Designing a nanobody against a DUF465 protein

A helical surface crowded with charges poses an awkward problem: a binder has to reach the few hydrophobic side chains without stripping water from their charged neighbours and leaving them unpaired. Our target, a DUF465 domain-containing protein from Gammaproteobacteria, offers such a surface, with leucines set among acidic and basic residues. All structures and binding effects here are computed rather than measured.

Target sequence: MLGENHLLTTDFPEFKEMIQTLCEQDNQFKQENSRYSLLDKEIRELELSNTPISDDEMHKLKHDRSVLKDALYARLKQMPA

Starting nanobody: QVQLQESGGGSVQAGGSLRLSCVASGSIGNISFMDWYRQAPGKQRELVAGIALYSNTLYGDFVKGRFTISRDNAKNTVYLQMDSLKPEDTAVYYCAASKSLSSPRRLSYWGHGTQVTVSS

Structure prediction before any mutation:
């Protein structure tokens, strides 16, 4: 179900159970986590390949990843303990 | 403003194939993702496949290798090749586009949908 590479559970292992619960119960969280995973995969593949990308374009991608990660983290912090 | 137009839906027997197309027009310069979603009667809209700016892809778990998303940047078109279709794939399929997240508010654009009907 979750991708193996750069899951939110890797970045926030203390929230592993809560991430699984939200993915089962909240379609919007599941969709945003999928978008985060896709963007992270794109950044990683670009860094590993010789595909030409400008520093400015890479910065925009990494900024977008940070925005998604922060939004997902904010949602996790709203979950009851 | 972004306009999305889906085409290629229709009726097919189980085991058959369809290819959906989505053409984007308007202010398309900073679209980050283009996606296919589907919604069956009585169900929530769910992700089928997504494609990022540099062609990395993601699929919903139910796809299990049966569908392939691709894009033609020269035509601003995203395709969904659907093979080995099942009656459970019957739904309205929507194209969606999302612009870069660097703006303070993300904007998502949706097409009108195209009906896919798979009979047993």

Residues are numbered sequentially along each chain, without an antibody numbering scheme. In the starting model, the nanobody's CDR2 loop lies over target Leu38 and Glu42, while CDR3 reaches target Glu32, Asp64 and Leu68. Each step modifies the incumbent, the best design so far, and its changes carry forward only if the result outperforms it.

Step 1. Y54H and N56R, together in CDR2, underperform the starting design in silico. Binder Tyr54 rests against target Glu42, Leu46, Ile53 and Leu61, while binder Asn56 hydrogen-bonds to Glu42 and lies against target Lys41. The variant cannot be placed reliably, so there are no new contacts to read. Histidine may cover the hydrophobic patch less well, or arginine may sit badly beside Lys41, but the two effects cannot be separated.

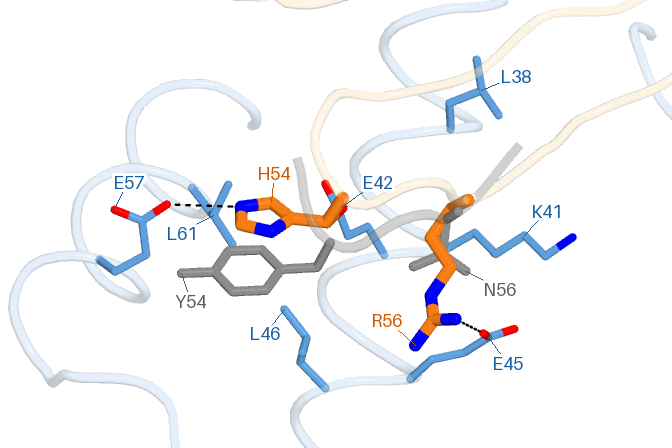
Y54H and N56R near target Lys41, Glu42, Leu46 and Leu61, with old side chains in gray, new ones in orange and target residues in blue. Throughout, dashed lines are the polar contacts of just the one model drawn; the text goes by what most predictions agree on, which may be fewer bonds.

Step 2. L101K, in CDR3, also underperforms. The leucine contacts target Leu68 and bonds through its backbone to target Asp64, whereas the lysine variant has no dependable binding geometry. Although a nearby aspartate might seem to invite a positive charge, losing a nonpolar partner for Leu68 probably matters more.

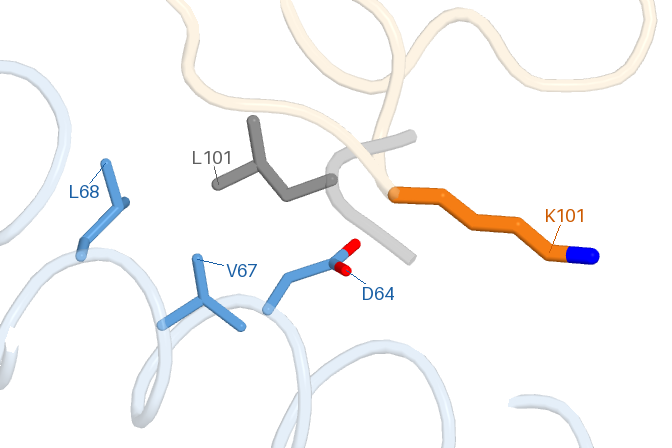
L101K with target Asp64, Val67 and Leu68.

Step 3. With L101I, the design roughly matches the incumbent, so leucine stays. Isoleucine lacks the backbone bond to target Asp64 but lies against that residue and target Arg35, Leu39 and Leu68. The position appears to tolerate another aliphatic side chain, though the wider spread of contacts brings no predicted gain.

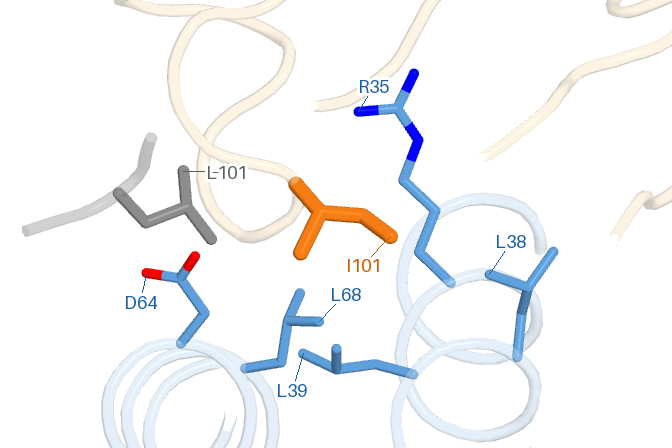
L101I with target Arg35, Leu39, Asp64 and Leu68, the old binder overlaid on the new pose.

Step 4. Pairing I51L in CDR2 with R106F in CDR3 gives about the same performance in silico, and neither is kept. Binder residue 51 only grazes target Leu38 in either form. At 106, a salt bridge to target Glu32 gives way to a ring lying against target Asp64 and Leu68, which may be a roughly even trade.

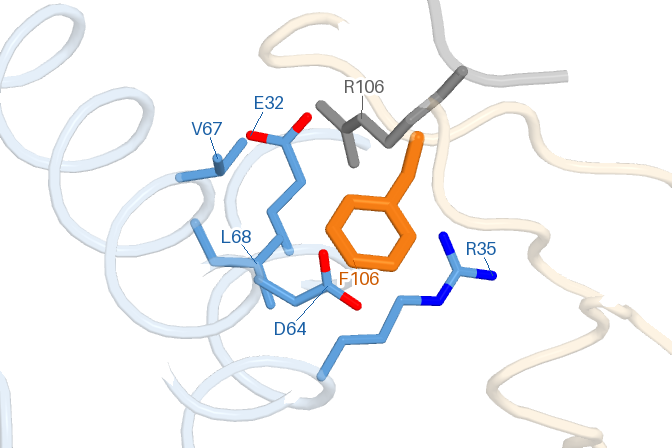
R106F with target Glu32, Asp64 and Leu68.

Step 5. S98I, in CDR3, outperforms the starting design in silico and becomes the incumbent. Both serine and isoleucine merely brush target Arg35, so the local contact explains little. Elsewhere, binder Ser32 gains hydrogen bonds to target Lys60 and Asp64, and binder Asn56 meets target Leu38. Binder Tyr37 leaves target Gln31, and binder Ser100 loses its bond to Asp64. The branched side chain may act indirectly, by altering how the loops sit.

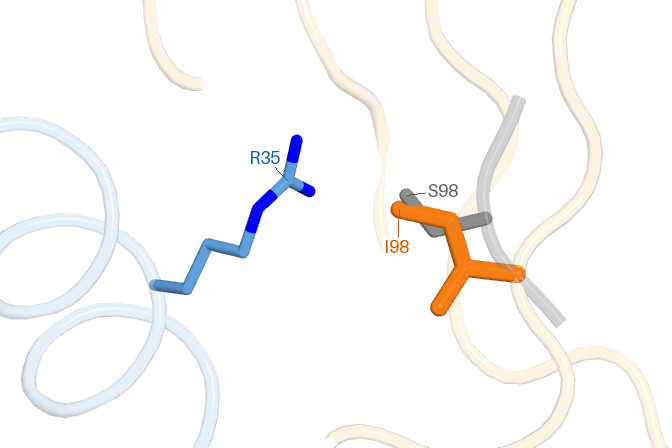
S98I beside target Arg35.

Step 6. The CDR3 changes K99R and L101Q together underperform. Binder Lys99 has a backbone hydrogen bond to target Lys60, while arginine holds no lasting contact. Binder Leu101 lies against target Asp64 and Leu68, while glutamine only skims Asp64. Binder Ser32 also loses its bond to Lys60. A preference for a nonpolar residue at 101 would fit steps 2 and 3, but K99R may share the blame.

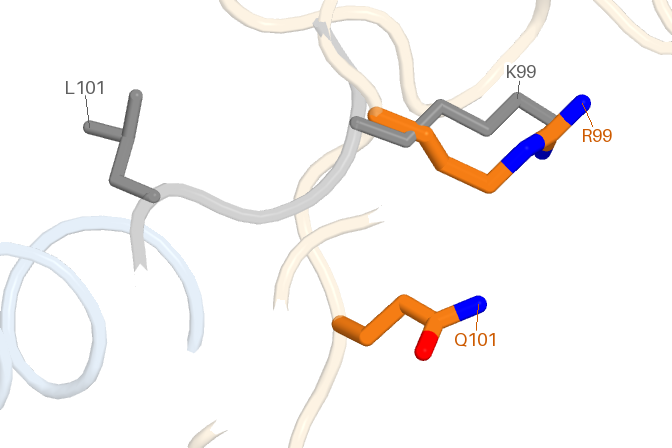
K99R and L101Q, the old binder overlaid on the new pose, with no target residue near enough to draw.

Step 7. L53K, in CDR2, outperforms the incumbent in silico and is carried forward. The leucine's backbone bonds to target Glu42, whereas the lysine makes only glancing contact with target Glu42 and Glu57. Binder Ser55 now supplies a backbone bond to Glu42, and binder Ala52 settles against target Leu38. A positive charge plausibly suits this acidic neighbourhood even without a defined salt bridge.

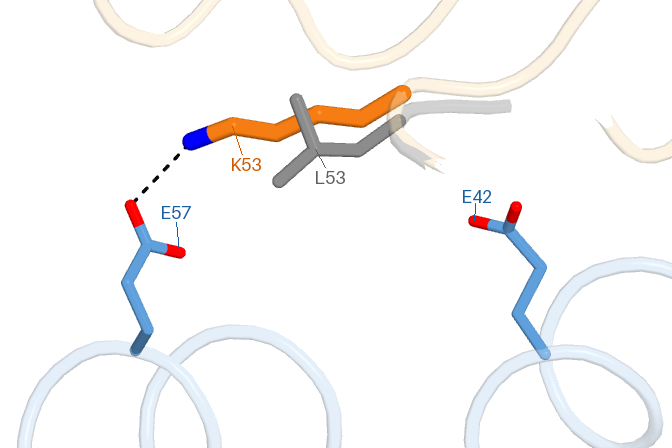
L53K with target Glu42 and Glu57.

Step 8. After S32N in CDR1, the design underperforms. Binder Ser32 is by now only loosely in touch with target Asp64, and asparagine makes a hydrogen bond to it, as does the backbone of binder Ser102. Meanwhile, binder Leu58 loses contact with target Arg35. Hydrogen bonds have to repay the cost of displacing water, and these may not.

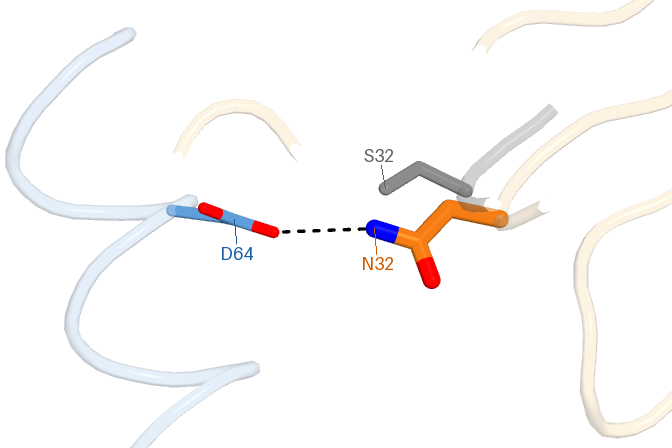
S32N beside target Asp64.

Step 9. The CDR2 change L58E underperforms in silico. Leucine spans target Ser34, Arg35 and Leu38. Glutamate keeps Ser34 and Leu38 but loses Arg35, the very residue it might have paired with. The likely cost is an unpaired carboxylate next to a hydrophobic side chain.

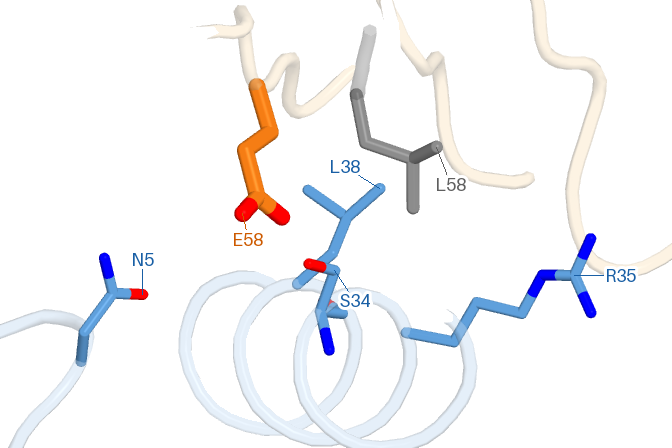
L58E with target Ser34, Arg35 and Leu38.

Step 10. K53R and T57I, both in CDR2, underperform as a pair. Arginine turns the lysine's loose approach into a salt bridge with target Glu57, and binder residue 57 stays at the fringe of target Leu38. These contacts do not explain the decline or show which change causes it.

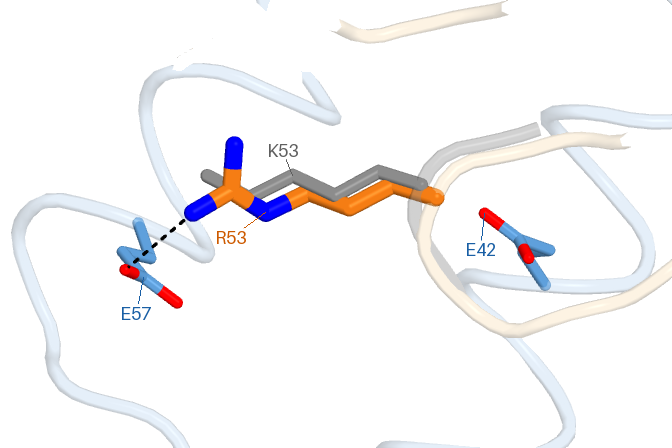
K53R with target Glu42 and Glu57.

Step 11. Combining F33L in CDR1 with A52I in CDR2 underperforms by a wide margin in silico. In the incumbent, binder Phe33 covers target Arg35 and Leu38, and binder Ala52 fits against target Leu38 and Glu42. The variant finds no reliable placement. Removing a flat ring and adding a beta-branched side chain both reshape the surface facing Leu38, and either could spoil the fit.

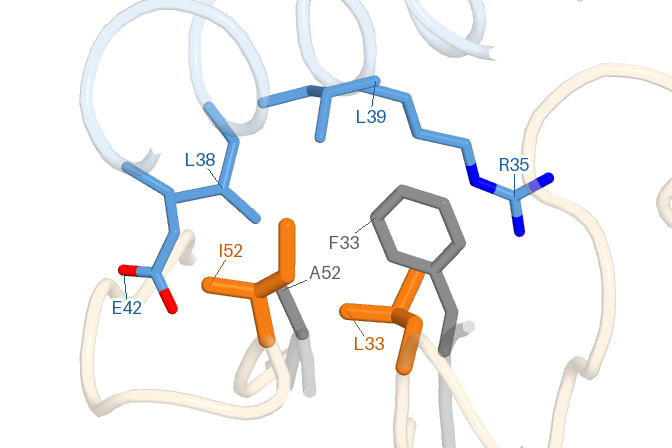
F33L and A52I with target Arg35, Leu38, Leu39 and Glu42.

Step 12. S100F, in CDR3, outperforms the incumbent and replaces it. The serine has no persistent partner, but phenylalanine lies across target Asp64, Val67 and Leu68, with its backbone bonded to target Lys60. Further along the loop, the backbone of binder Leu101 bonds to target His63 and binder Ser103 bonds to target Asp70, although CDR2 gives up some packing. Covering the hydrophobic Val67 and Leu68 probably drives the predicted gain.

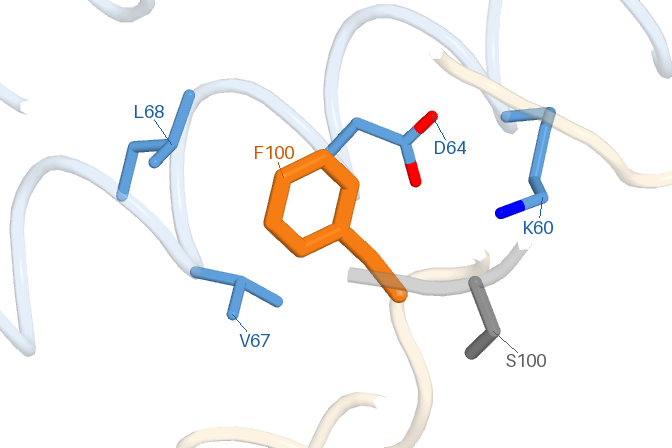
S100F with target Lys60, Asp64, Val67 and Leu68.

Step 13. A52L in CDR2 and R106W in CDR3 together outperform in silico, and both are kept. Leucine fits against target Leu38, Leu39 and Glu42, which alanine scarcely reaches. Binder Arg106 has a salt bridge to target Glu32 but sits near the like charge of target Arg35. Tryptophan removes both interactions and spreads over target Glu32, Val67, Leu68 and Ala71. Binder Lys53 also gains a salt bridge to target Glu57. Each change plausibly buries more nonpolar surface, but neither can be credited alone.

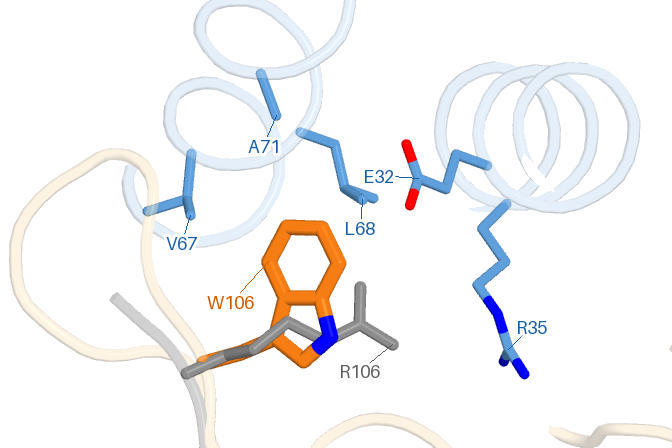
R106W with target Glu32, Arg35, Val67, Leu68 and Ala71.

Step 14. R105G, in CDR3, underperforms the incumbent. Arginine and glycine alike make only marginal contact with target Val67, but their neighbours respond: binder Ser103 comes away from Val67, and binder Pro104 from target Asp70 and Ala71. Glycine's flexibility may loosen the loop that presents them.

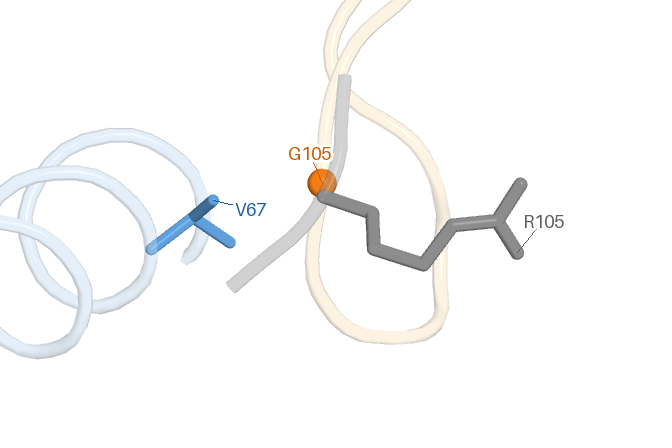
R105G beside target Val67.

Step 15. With N30L in CDR1 and N56Y in CDR2, the design underperforms heavily in silico. Binder residue 30 keeps both its packing and its backbone bond to target Lys60. Binder Asn56, however, hydrogen-bonds to target Lys41, Glu42 and Glu45, and tyrosine covers these residues without bonding to them. Leaving that charged cluster unsatisfied is the likelier cause, though N30L is not tested separately.

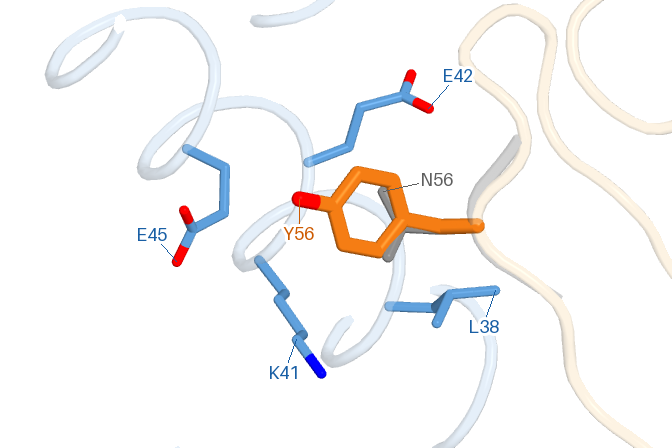
N56Y with target Leu38, Lys41, Glu42 and Glu45.

Step 16. L52M, in CDR2, underperforms. Methionine reaches the same target residues as leucine, namely Leu38, Leu39 and Glu42, so the contacts offer no explanation. Its more flexible chain may cost more to hold in place.

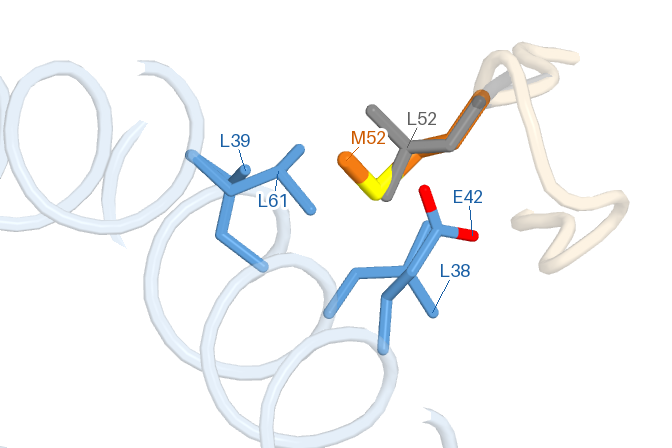
L52M with target Leu38, Leu39, Glu42 and Leu61.

Step 17. The CDR3 change P104G underperforms in silico. Proline rests on target Asp70 and Ala71, whereas glycine only brushes target Val67. Binder Ser103 loses its hold on Val67 and Asp70, and binder Ile98 slips off target Arg35. Proline probably provides both a contact surface and a constraint on the loop.

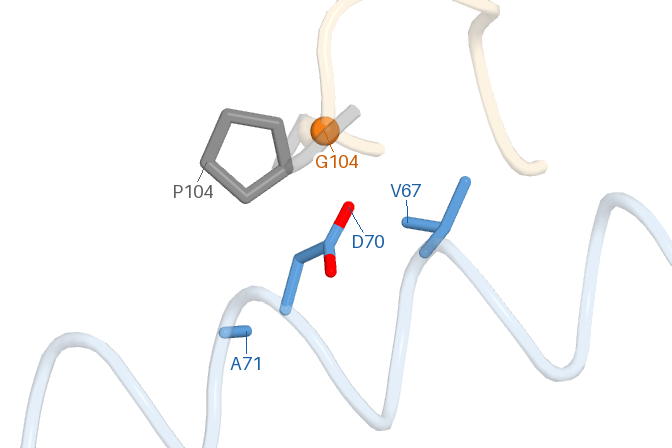
P104G with target Val67, Asp70 and Ala71.

The best design is the incumbent from step 13, carrying A52L, L53K, S98I, S100F and R106W. It far outperforms the starting nanobody in silico, and its interface is predicted with confidence.

Final nanobody: QVQLQESGGGSVQAGGSLRLSCVASGSIGNISFMDWYRQAPGKQRELVAGILKYSNTLYGDFVKGRFTISRDNAKNTVYLQMDSLKPEDTAVYYCAAIKFLSSPRWLSYWGHGTQVTVSS

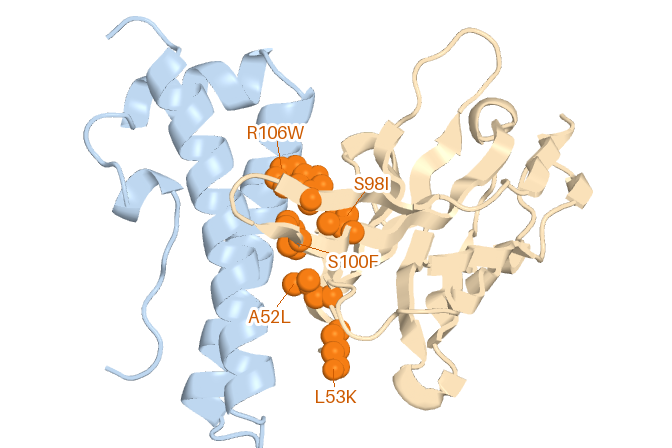
The final complex, with the target in pale blue, the binder in pale orange and side chains that differ from the start as orange spheres.

The predictions favor a binder that covers the target's hydrophobic patches while satisfying the charges around them. Around target Leu38 and Leu39, that means leucines at binder positions 52 and 58, with binder Tyr54 extending to target Leu46, Ile53 and Leu61. Around target Val67, Leu68 and Ala71, it means an aromatic ring at binder position 100, joined by Trp106, whose benefit is seen only alongside Leu52. Isoleucine is favored over serine at binder position 98, and it ends up beside binder Phe33 against target Arg35, which also bonds to the nanobody's framework residues Asp35 and Tyr37.

At the charged edges, the models favor lysine at binder position 53, near target Glu57, and a small hydrogen-bonding side chain at 56, where asparagine serves target Lys41, Glu42 and Glu45. In the binder, they disfavor glycine at 104 or 105, glutamate at 58, a polar or charged residue at 101, methionine at 52 and asparagine at 32. Replacements of binder Phe33, Tyr54 and Asn56 also fare poorly, though only paired changes test them. An added hydrogen bond or salt bridge is not, by itself, a sign of better predicted binding.